Scientist: How does a binder grip a site made mostly of beta strands, where hydrophobic side chains lie among charged ones? The target is an ester cyclase from Paenibacillaceae, possibly one domain of it.

Target sequence: MELEYLEAFPDKRYTVEEMIAQGEKVLVRMTVKGTHTGTFFGTAPTGNSIDVTLYRQYRVVDGKITEHRGWIDMVTMWHQLQAG

Starting minibinder, 73 residues: SEVKLSKKQLEKLAKLLEKNAKKFNPNSDQAAILGIAVKEIRRRASKIGDDEEVSIPKAALALLKKLVKEANQ

Here is the predicted structure of the unmutated complex.
Amino acid sequence: MELEYLEAFPDKRYTVEEMIAQGEKVLVRMTVKGTHTGTFFGTAPTGNSIDVTLYRQYRVVDGKITEHRGWIDMVTMWHQLQAG
Amino acid sequence: SEVKLSKKQLEKLAKLLEKNAKKFNPNSDQAAILGIAVKEIRRRASKIGDDEEVSIPKAALALLKKLVKEANQ
């Protein structure tokens, strides 16, 4: 469900680069790699590769995740799609 | 803000996380997070004796617990 636009990269793969837990928060820094073979925000497949940073942040209160946020380097991603 | 776990508890946790990681698509972010957690937990367990403990942040355990619940939905 989350990051549904990454369905345009069905071979996508994640590498966890760093995970930091402090207080109520967990921050996970990942690299996402994949090939643009599906439709991405209306853009037809380019066949280009992406290699971008993705962050996820979780907040934990009373042992439960109460917030979940994600950030992806969309500017670099679009640049990579245009490079081909 | 931390939970202390013995070597045996760490090994049991790693097995649980590994089993549930296989329920996700192998290229998913859930599988990636669980996979690195298993590797780190086993690394820490390998460095302590049976009567020693490692402190794990409660927030990290809560995230791992959430992923395990998600794997079973």

Colleague: It has to cover nonpolar surface without stranding polar groups away from water. Every structure and binding outcome we discuss comes from computational prediction, not measurement.

Scientist: In the binder's third helix, Ala59 rests against target Val60. What happens with alanine 59 to aspartate?

Colleague: That is computed to be highly unfavorable, so we keep the starting design. No reliable binding pose emerges. Placing a carboxylate beside valine may cost too much in lost hydration.

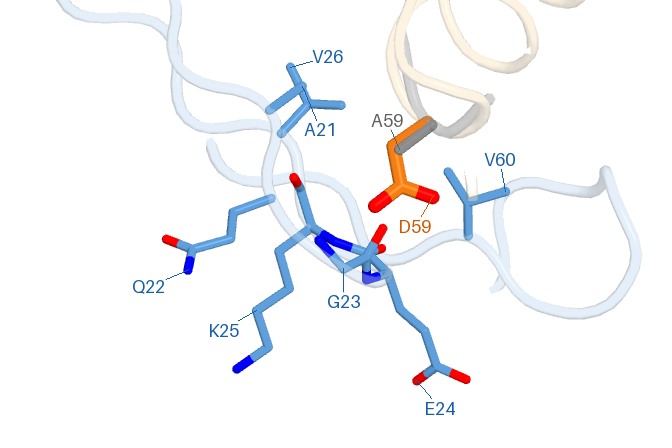
Alanine 59 to aspartate, overlaid on the earlier pose near target Glu24 and Val60, with the old side chain gray, the new orange and target residues blue. Each close-up shows one of several predicted models, with close polar atoms joined by dashes; only those that persist from model to model count as bonds in the text.

Scientist: Binder Asn27, in a loop, touches target Lys12 and Arg13. What about asparagine 27 to glycine?

Colleague: This mutant is predicted to bind far better and becomes the working design. Gly27 forms a backbone-to-backbone hydrogen bond with target Tyr14, and binder Ala59 gains contact with target Glu24. Glycine's flexibility probably lets the loop meet the strand.

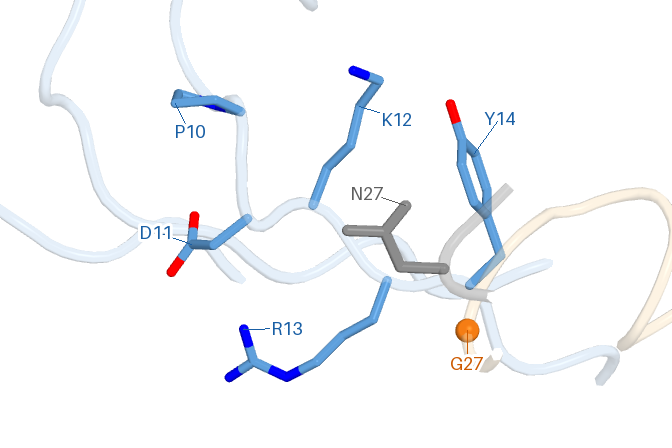
Asparagine 27 to glycine, beside target Lys12, Arg13 and Tyr14.

Scientist: And glutamate 70 to leucine? That third-helix glutamate has no consistent target contact.

Colleague: It underperforms badly in silico and is dropped. Binder Leu70 and Leu67 both reach target Met1, but those added contacts don't explain the loss.

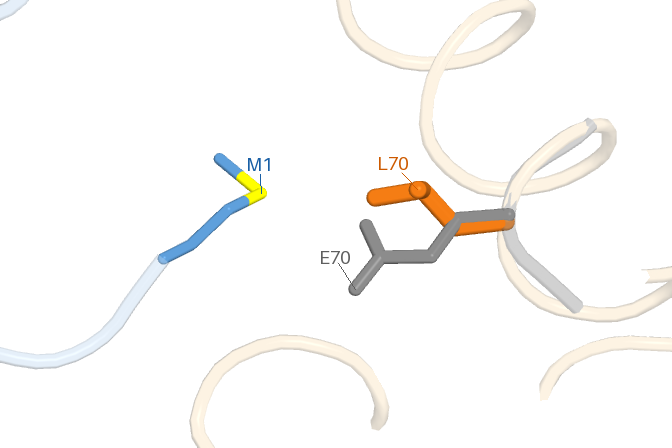
Glutamate 70 to leucine, near target Met1.

Scientist: Suppose we pair serine 28 to asparagine with alanine 32 to leucine. The loop serine grazes target Tyr14, and the alanine, in the second helix, sits against it.

Colleague: Predicted binding is much worse, so neither is kept. The pose becomes uncertain. Leucine may be too bulky for that close approach, though either mutation could be responsible.

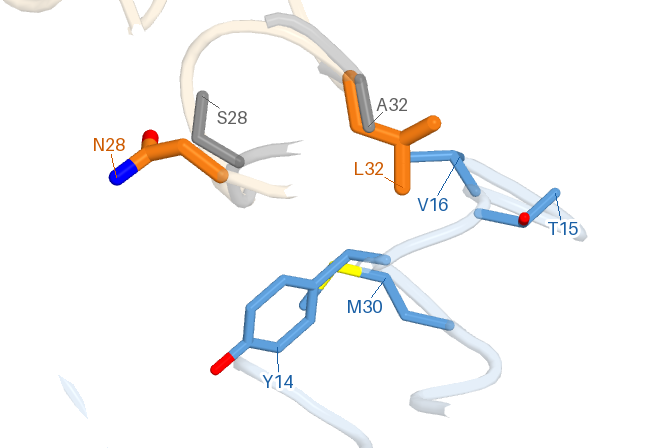
Serine 28 to asparagine and alanine 32 to leucine, overlaid on the earlier pose near target Tyr14 and Val16.

Scientist: In the third helix, Lys66 leans on target Ile65. How does lysine 66 to isoleucine fare?

Colleague: It outperforms the working design in silico and is carried forward. Ile66 covers target Gly63, Lys64 and Ile65, where a compact hydrophobe plausibly fits better than a flexible, charged chain. Binder Asp29 and Ile33 also gain target Met30, while binder Ala59 and Ala62 lose target Val60 and Gly63, respectively.

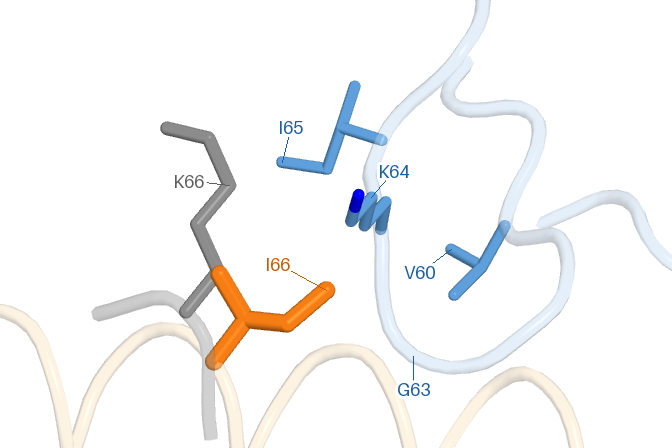
Lysine 66 to isoleucine, with target Gly63, Lys64 and Ile65.

Scientist: Binder Ala59 now lies against target Glu24. What does alanine 59 to glycine do?

Colleague: The mutant is predicted to bind worse, so alanine stays. Gly59 makes a backbone hydrogen bond with target Gly23, but losing the methyl group may sacrifice packing and helix stability.

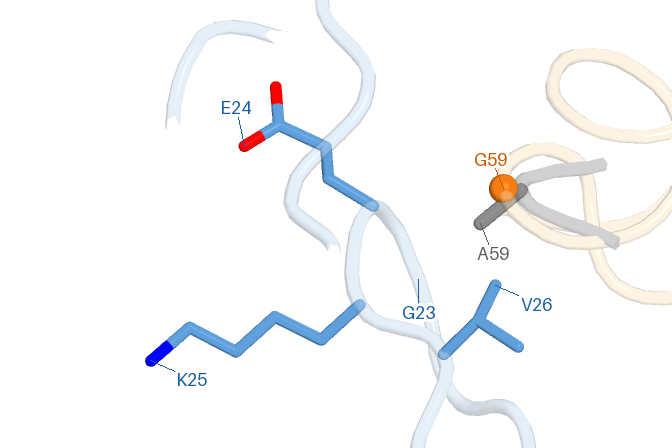
Alanine 59 to glycine, near target Gly23 and Glu24.

Scientist: Take isoleucine 36 to tyrosine together with alanine 60 to glutamate. Ile36, in the second helix, contacts target Val16; Ala60, in the third, only brushes target Met19, Ala21 and Val26.

Colleague: The pair is computed to be favorable, and both enter the working design. Tyr36 stretches across target Val16, Glu17, Glu18 and Met19, whereas Glu60 remains peripheral. The ring's broader coverage is the likelier cause, though this mutant alone cannot separate them.

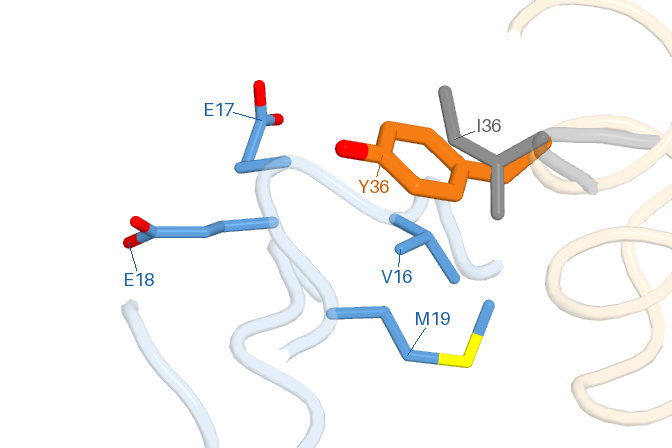
Isoleucine 36 to tyrosine, along target Val16 through Met19.

Scientist: What about serine 1 to glycine with glutamate 60 to alanine? The binder's terminal serine has no steady partner, and the glutamate skims target Met19, Ala21 and Val26.

Colleague: Predicted binding is about the same, so the working design stands. Gly1 stays unengaged and Ala60 makes the same faint contacts. Since position 60 can revert without evident cost, the earlier gain seems to belong to Tyr36.

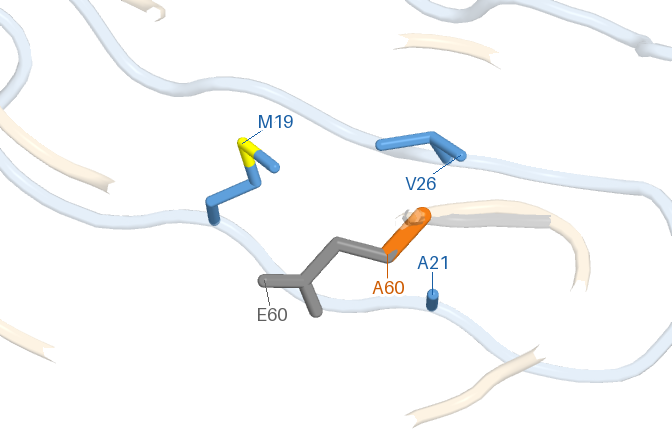
Glutamate 60 to alanine, near target Met19, Ala21 and Val26.

Scientist: Consider leucine 63 to methionine plus isoleucine 66 to threonine, both in the third helix. The leucine meets target Val26, Tyr58 and Ile65; the isoleucine covers target Gly63 through Ile65.

Colleague: Together they underperform in silico and are set aside. Met63 trades target Ile65 for Met19, and Thr66 retains only target Ile65. Thinner hydrophobic packing around that residue is a plausible cause, but neither mutation is isolated.

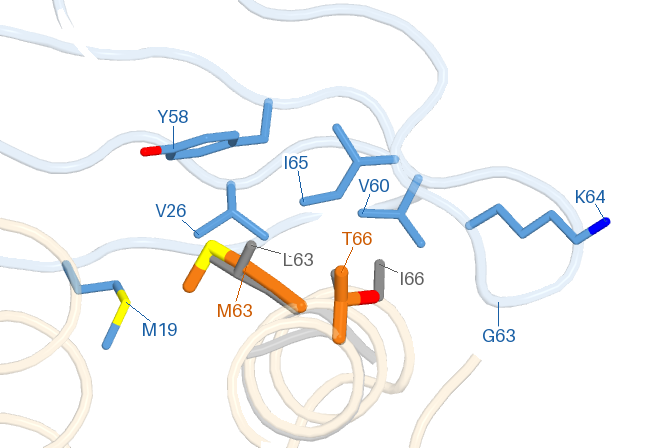
Leucine 63 to methionine and isoleucine 66 to threonine, with target Val26, Tyr58 and Ile65.

Scientist: Binder Tyr36 spans target Val16 through Met19. And tyrosine 36 to phenylalanine?

Colleague: It is computed to be neutral, and tyrosine remains. Phe36 covers the same stretch, suggesting that the ring matters and the hydroxyl adds little.

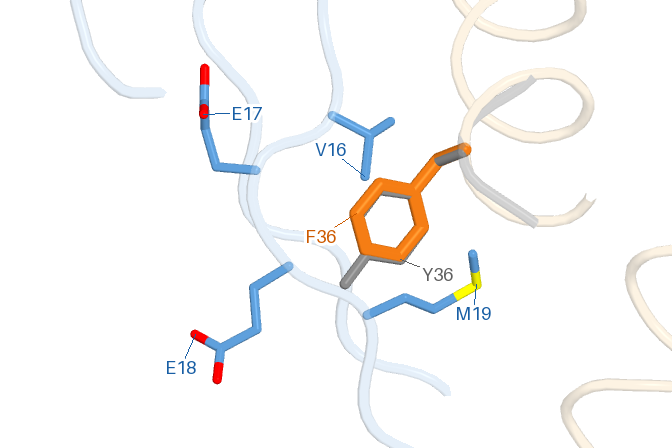
Tyrosine 36 to phenylalanine, along target Val16 through Met19.

Scientist: In the second helix, Ile33 touches target Met19, Met30 and Tyr58, while Arg44 has no lasting contact. What of isoleucine 33 to methionine with arginine 44 to methionine?

Colleague: The prediction hardly moves, so neither is adopted. Met33 additionally reaches target Val16 and Val28, while binder Met44 stays off the interface. The wider contact brings no evident benefit.

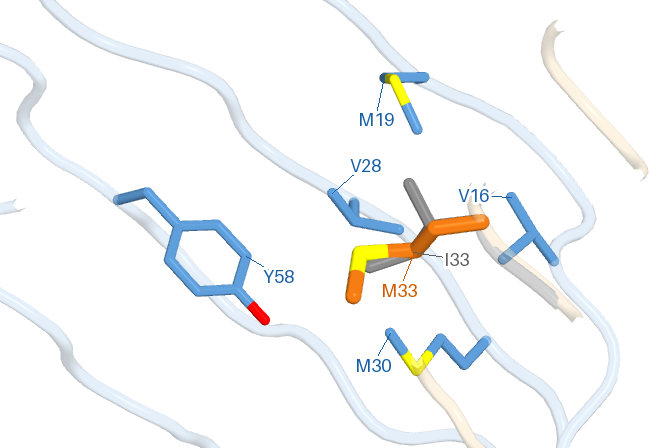
Isoleucine 33 to methionine in the double mutant, with target Met19, Met30 and Tyr58.

Scientist: Binder Glu60 makes only glancing contact with target Met19, Ala21 and Val26. How does glutamate 60 to tyrosine turn out?

Colleague: Predicted binding is essentially unchanged, and glutamate stays. Tyr60 settles against target Met19 and Ala21, perhaps too peripherally to help.

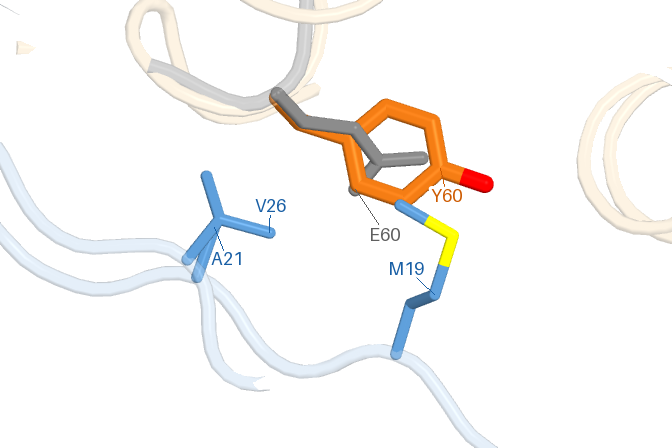
Glutamate 60 to tyrosine, near target Met19, Ala21 and Val26.

Scientist: And isoleucine 33 to methionine alone? In the working design, that isoleucine still meets target Met19, Met30 and Tyr58.

Colleague: It roughly matches the working design in silico, and isoleucine stays. Met33 again adds target Val16 and Val28, so the mutation at binder position 44 was apparently not masking a gain. The cost of ordering a flexible methionine may offset its extra packing.

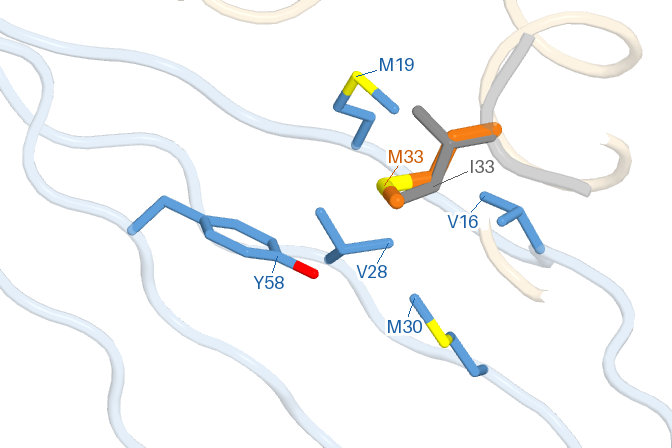
Isoleucine 33 to methionine alone, with target Val16, Val28 and Met30.

Scientist: Asp29, in the second helix, contacts target Tyr14 and Met30 and forms a salt bridge with target Arg56. What follows from aspartate 29 to lysine?

Colleague: The mutant is predicted to bind about as well, and aspartate is retained. Lys29 keeps target Tyr14 and Met30 but puts its positive charge near Arg56. Water may screen these charges, leaving the salt bridge worth little.

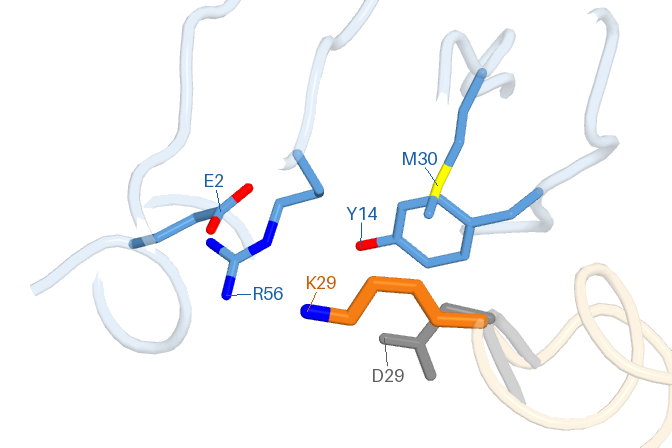
Aspartate 29 to lysine, near target Tyr14, Met30 and Arg56.

Scientist: From those same aspartate contacts, how about aspartate 29 to threonine?

Colleague: That is also computed to be neutral, leaving the working design unchanged. Thr29 touches only target Arg56, with no salt bridge, which supports the view that this position is tolerant.

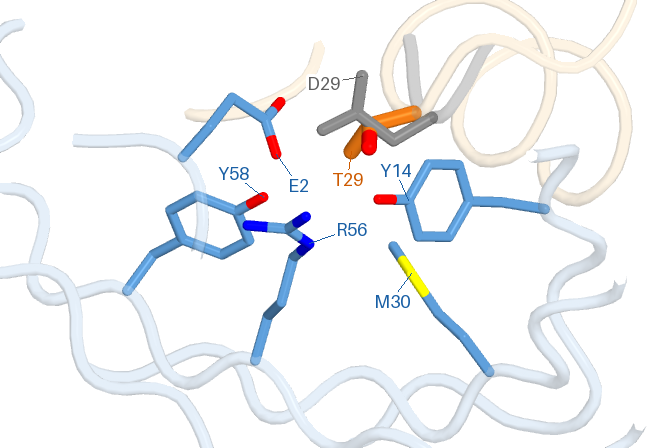
Aspartate 29 to threonine, near target Tyr14, Met30 and Arg56.

Scientist: Binder Ala32 sits against target Tyr14 and Thr15, and binder Ala59 against target Glu24. What about alanine 32 to valine with alanine 59 to phenylalanine?

Colleague: The combination is computed to be strongly unfavorable and is dropped. Val32 contacts target Tyr14 and Val16; Phe59 contacts target Gly23, Glu24 and Val60. Binder Ile66 gains target Val60 as Ala62 loses it, and binder Gly27 loses its hydrogen bond to target Tyr14. Added bulk may lever the binder out of position, though we can't assign that to either mutation.

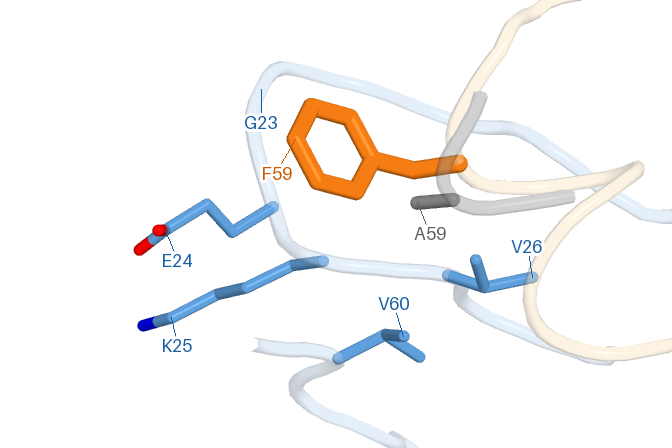
Alanine 59 to phenylalanine, near target Gly23, Glu24 and Val60.

Scientist: Which design comes out best overall?

Colleague: The one combining asparagine 27 to glycine, isoleucine 36 to tyrosine, alanine 60 to glutamate and lysine 66 to isoleucine. It is predicted to bind far better than the start, with a confidently modelled interface.

Its sequence: SEVKLSKKQLEKLAKLLEKNAKKFNPGSDQAAILGYAVKEIRRRASKIGDDEEVSIPKAELALLKILVKEANQ

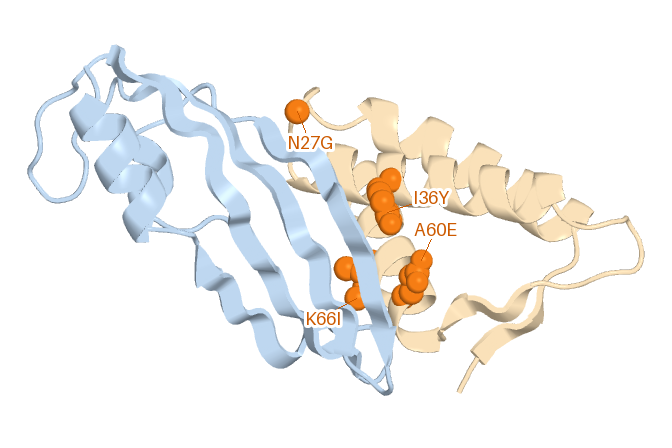
The final complex, with the target pale blue, the binder pale orange and side chains that differ from the start as orange spheres.

Scientist: So what does this target want from a binder?

Colleague: The predictions favor glycine at binder position 27, bonding to the backbone of target Tyr14, and an aromatic ring at 36, lying across target Val16 through Met19. They also favor isoleucine at 66, probably alongside leucine at 63, around target Ile65. Binder positions 29, 33 and 60 tolerate the alternatives tried.

Alanine looks safest at 32 and 59. Aspartate and glycine at 59 are disfavored. So is added hydrophobic bulk at either position, though that evidence comes only from double mutants. The predictions also argue against leucine at 70, a reminder that extra contact alone need not improve a design.